Biochemist: The target is a serine protease from Bacilli, with this sequence: MSNYEIKDKGINKDSEATSAVSTISYEIENALINKTSARDINKQLETLQGNNKFPSNLQFIDAFYGPKTSSSGAAFLDNNTGKVIVGFAGTKW

The starting minibinder is: MVKLKDFGLELKDDDSLKELAKKLMKLVRENADKVREELEKNGGKLNFIYKKKSGRIVVILITA

Structural biologist: All the structures and binding effects we discuss are predictions, not measurements.

Biochemist: What does M to L at position 25 of the binder do?

Structural biologist: It ranks higher and becomes the reference. On the binder's helix, methionine contacts target A63, F64, G73, A74, A75 and V86. Leucine trades V86 for D62, while binder K22 loses its salt bridge to target D62. The branched, less flexible side chain may suit this shallow, mostly nonpolar patch.

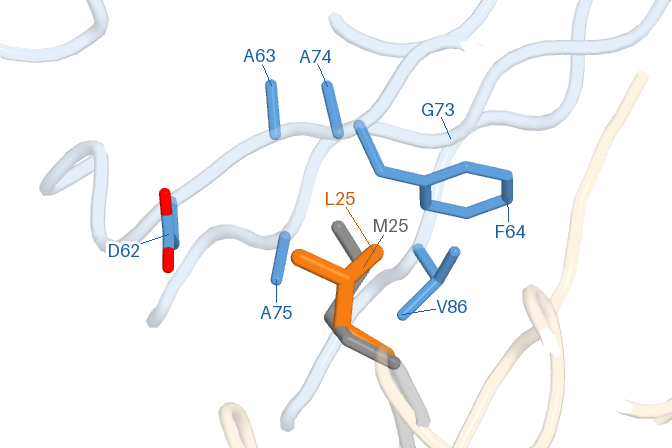
M to L at position 25, with the old side chain gray, the new one orange, and target residues including F64, A75 and V86 blue. These views use one predicted model apiece and draw its polar contacts as dashes; a bond that most other predictions lack is treated as absent in the text.

Biochemist: And A to I at position 32 with I to R at position 62?

Structural biologist: Predicted affinity decreases sharply. Binder I32 adds target S71 and W93 to alanine's T69 and F88. On the binder's strand, R62 hydrogen-bonds to target T18 and pairs its backbone with V86 and F88, which isoleucine only grazes. Binder V58 now pairs with target V84, suggesting that the strand slips out of register.

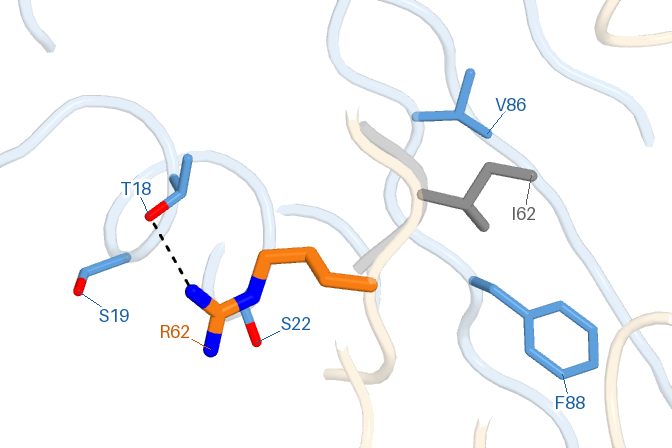
I to R at position 62, with target T18, S22, V86 and F88.

Biochemist: What about G to F at position 43 and T to F at position 63?

Structural biologist: That mutant ranks far lower. Binder T63 contacts target T18 and V21, hydrogen-bonds to S22 and pairs with V86 and F88, while the binder's loop residue G43 brushes target W93. Neither phenylalanine keeps a consistent contact, and the binder moves. Either ring may be too bulky.

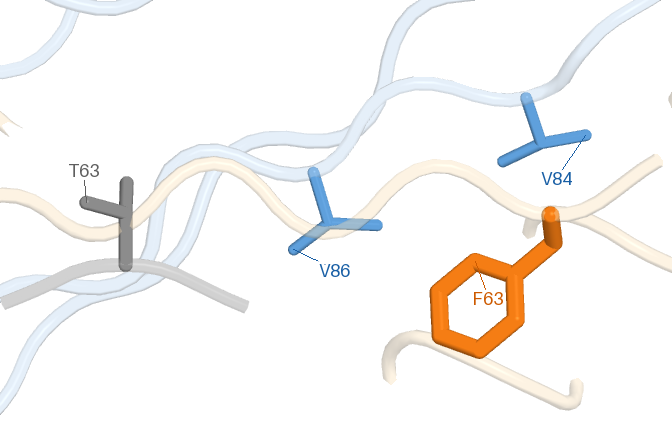
T to F at position 63 near target V84 and V86, with the old binder overlaid on the new pose.

Biochemist: How do K to F at position 52 and V to P at position 59 fare?

Structural biologist: They outperform the reference in silico, and both carry forward. Position 52 makes no lasting target contact either way. Proline, like valine, rests against target K83 and keeps a backbone hydrogen bond with V84, and binder L61 gains target K83. These modest changes don't explain the gain or assign it to either mutation.

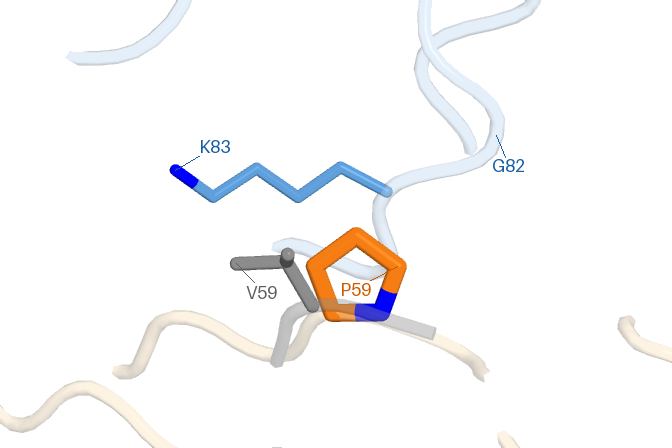
V to P at position 59, with target G82 and K83.

Biochemist: Take I to Y at position 60 with A to Y at position 64.

Structural biologist: Predicted binding is reduced. Binder Y60 leans on target V84, which isoleucine only skims. Binder Y64 keeps the backbone hydrogen bond to target S22 but exchanges W93 for F88. The contacts don't reveal which ring is costly.

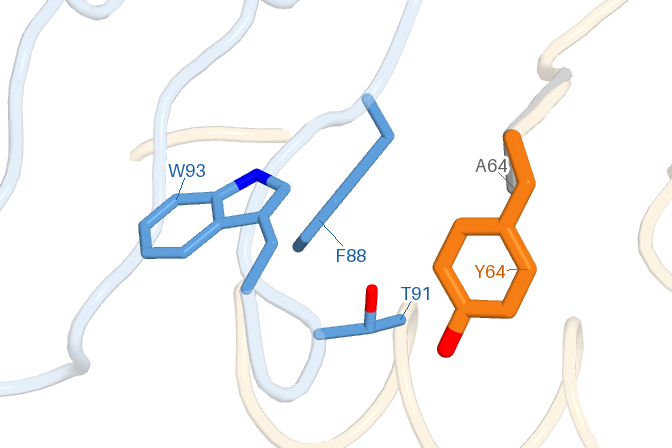
A to Y at position 64, with target F88, T91 and W93.

Biochemist: What follows from A to G at position 21 and K to R at position 45?

Structural biologist: Predicted binding is essentially unchanged, so the reference stays. Glycine loosens alanine's contact with target I61, and either residue at 45 just grazes target T18. Binder L25 and I62 gain target V86, perhaps compensating.

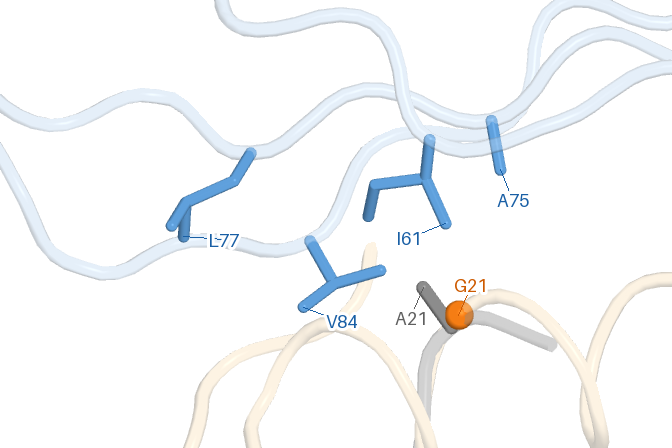
A to G at position 21, with target I61, A75, L77 and V84.

Biochemist: And L to W at position 24 with G to V at position 44?

Structural biologist: The pair is predicted to diminish binding greatly. Position 24 loses target V86, position 44 loses its faint touch on target W93, and the binder sits differently. Tryptophan may not fit, or the binder's loop may need glycine's flexibility.

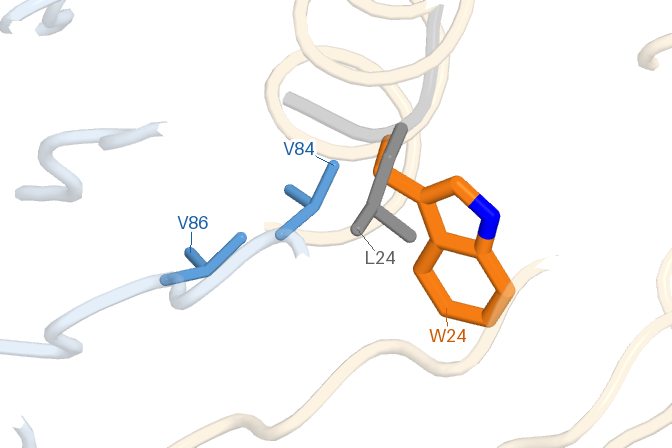
L to W at position 24, with target V84 and V86.

Biochemist: What about L to V at position 24 alone?

Structural biologist: It ranks about level and isn't kept. Valine scarcely reaches leucine's partner, target V86, but binder A21 and I60 settle against target V84. A smaller aliphatic residue seems tolerable here.

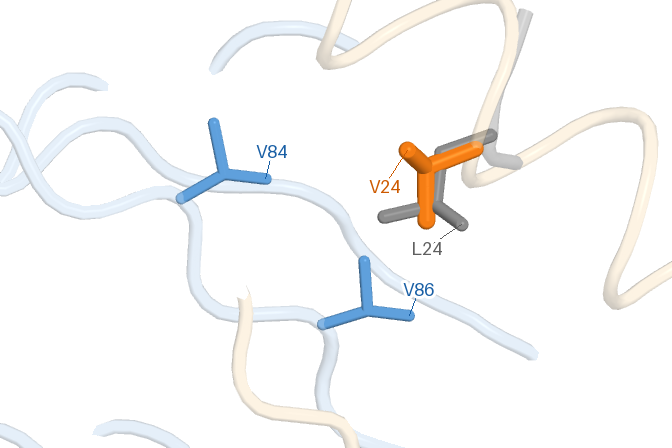
L to V at position 24, with target V84 and V86.

Biochemist: How about L to K at position 25 and K to R at position 51?

Structural biologist: Predicted affinity decreases steeply. Binder K25 forms a salt bridge with target D62 and retains F64, but gives up A63, G73, A74 and A75. Binder T63 also loses its hydrogen bond to target S22. Position 51 stays off the interface, so charge on the nonpolar patch is the likelier cause.

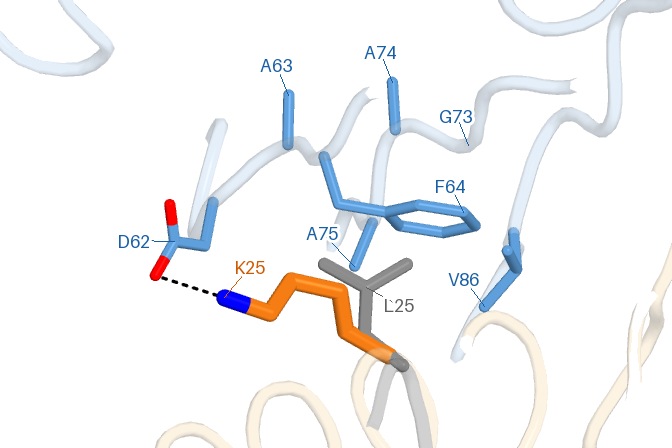
L to K at position 25, with target residues including D62, F64 and A75.

Biochemist: What does I to S at position 60 do?

Structural biologist: It underperforms heavily in silico. Isoleucine only brushes target K83 and V84, yet with serine those touches vanish, binder P59 loses both K83 and its backbone bond to V84, and binder R36 leaves target F88. Isoleucine favors strands and may hold this one in place for pairing.

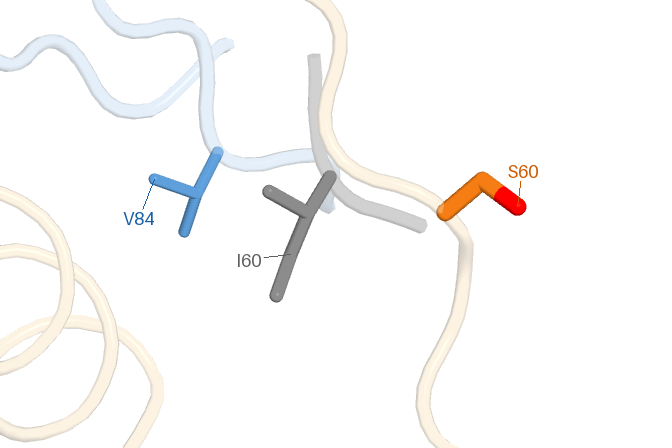
I to S at position 60, with target V84.

Biochemist: And V to K at position 28 with R to H at position 36?

Structural biologist: This mutant ranks much lower. Binder K28 keeps target F88 but abandons F64, reaching S71 and hydrogen-bonding to T91 and the A89 backbone. Histidine meets target W93 but lacks arginine's F88 contact and hydrogen bonds to the T69 and S70 backbone. Losses at either position could be responsible.

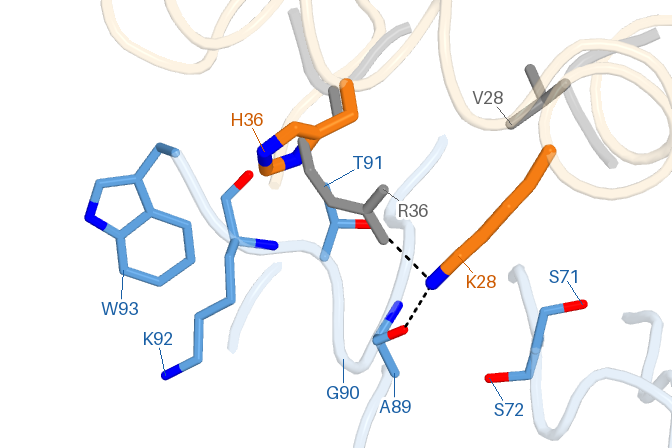
V to K at position 28 and R to H at position 36 near target S71, A89, T91 and W93, with the old binder overlaid on the new pose.

Biochemist: What happens with L to Y at position 25?

Structural biologist: Predicted affinity holds roughly steady, and leucine stays. Tyrosine keeps target F64 and G73, swaps leucine's other partners for S72 and F88, and hydrogen-bonds to the G66 backbone. The binder repositions, apparently accommodating the ring at no net gain.

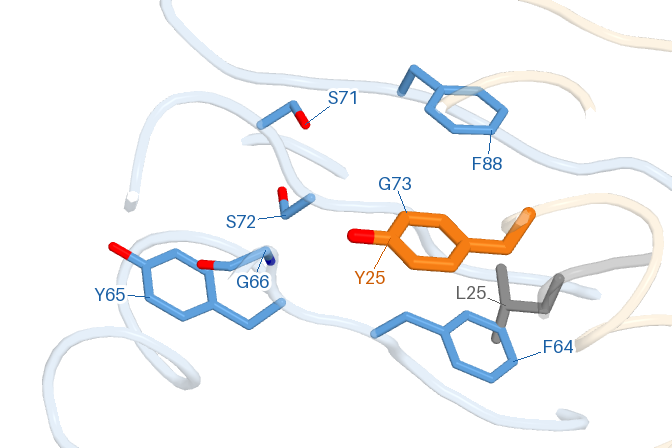
L to Y at position 25, with target residues including F64, G66 and F88.

Biochemist: Consider V to F at position 28 and D to T at position 33.

Structural biologist: Together they rank lower. Binder F28 keeps target F64 and trades F88 for V86, while position 33 still only skims target T69. Binder L20, K22 and L24 lose target V84, I61 and V86 respectively, as though the ring props the helix away.

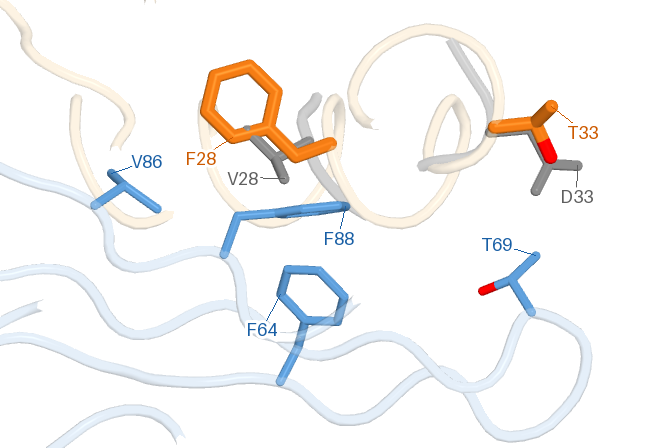
V to F at position 28 and D to T at position 33, with target F64, T69, V86 and F88.

Biochemist: And V to F at position 28 with L to I at position 39?

Structural biologist: Predicted binding is again reduced. Binder F28 adds target V86 to valine's F64 and F88, and position 39 keeps target F88. The same helix contacts disappear, pointing to the shared phenylalanine, though neither mutant isolates it.

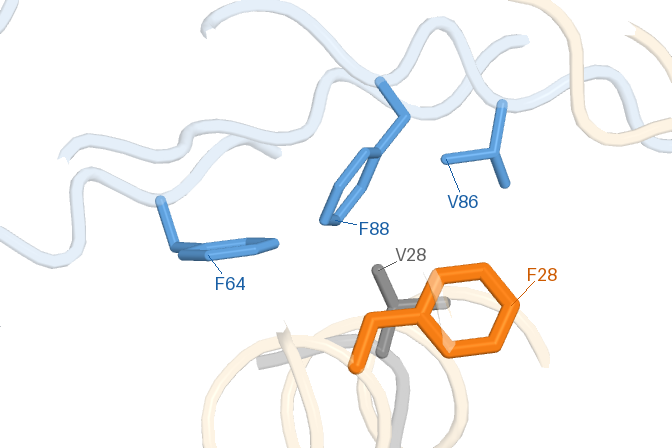
V to F at position 28, with target F64, V86 and F88.

Biochemist: What about L to I at position 20 and L to V at position 24?

Structural biologist: They are predicted to boost binding, and this mutant becomes the reference. Binder I20 eases off target V84, binder A21 gains it, and binder V24 holds target V86. Valine alone is neutral, so the benefit presumably comes from isoleucine or the combination, perhaps by seating the helix more snugly.

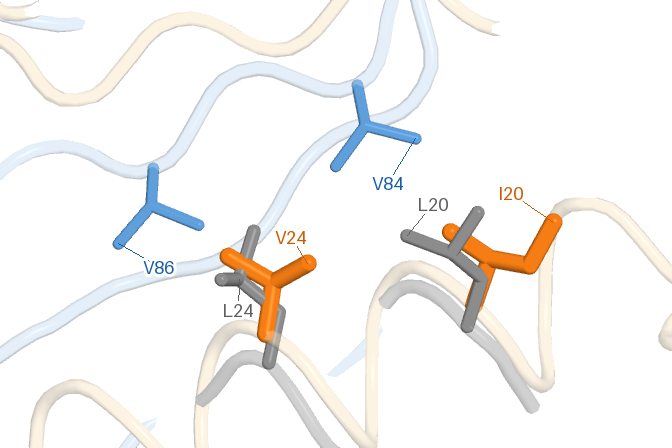
L to I at position 20 and L to V at position 24, with target V84 and V86.

Biochemist: How do K to Y at position 18 and D to S at position 33 compare?

Structural biologist: They rank about even with the reference, which stays. Tyrosine lies against target I61 as lysine does, and serine, like aspartate, hardly reaches target T69. Neither adds a partner.

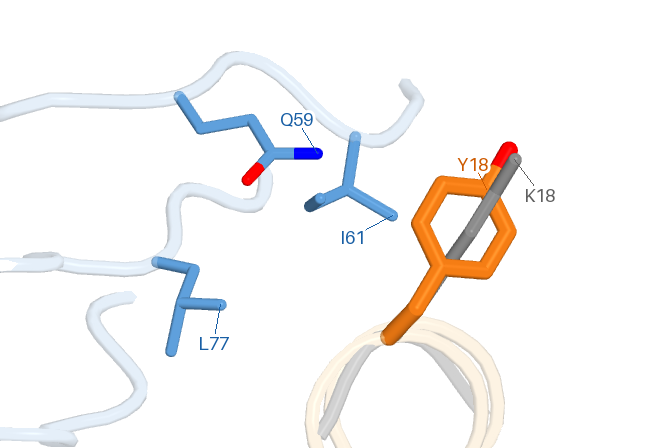
K to Y at position 18, with target Q59, I61 and L77.

Biochemist: And R to H at position 29 with E to L at position 40?

Structural biologist: Predicted binding is effectively unchanged, so neither is kept. Histidine preserves arginine's contact with target F64, and leucine adds target T91 to glutamate's W93. These contacts seem not to depend on charge.

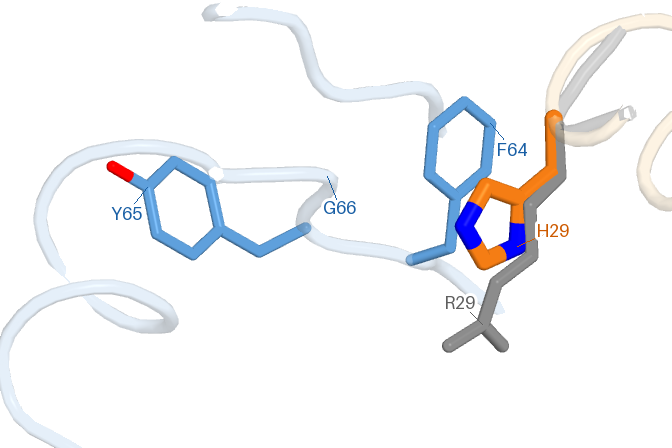
R to H at position 29, with target F64, Y65 and G66.

Biochemist: Which design ranks highest overall?

Structural biologist: The one carrying I20, V24, L25, F52 and P59, which ranks far higher than the start: MVKLKDFGLELKDDDSLKEIAKKVLKLVRENADKVREELEKNGGKLNFIYKFKSGRIVPILITA

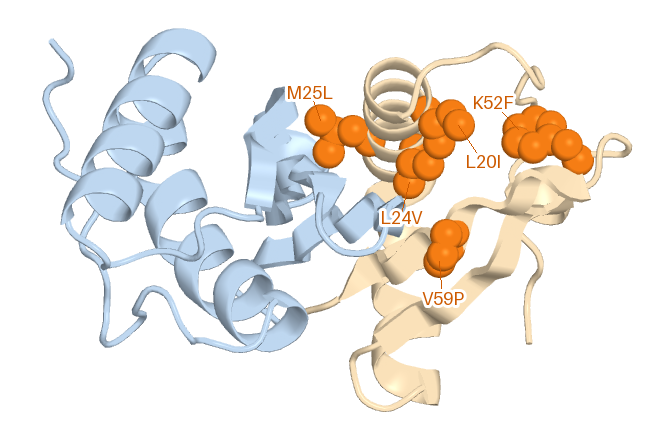
The final complex, with the target pale blue, the binder pale orange, and side chains that differ from the start as orange spheres.

Biochemist: So what does this target want from a binder?

Structural biologist: The predictions favor a paired strand beside a helix with a largely nonpolar face. On the strand, binder P59, L61 and T63 make backbone hydrogen bonds with target V84, V86 and F88, and the small, polar T63 also bonds to target S22. Isoleucine is favored at binder position 60 despite its sparse contacts.

On the helix, they favor compact aliphatic residues: binder L25 over target F64 and G73 to A75, binder I20 and V24 near target V84 and V86, and binder V28, A32, V35 and L39 around target F88. Binder R36 adds hydrogen bonds to the target backbone, while positions 18, 29, 33 and 40 appear more permissive.

They disfavor serine at binder position 60. With less certainty, since these mutations come in pairs, they also argue against lysine at 25 or 28, arginine at 62, and large rings at 24, 28 or 63.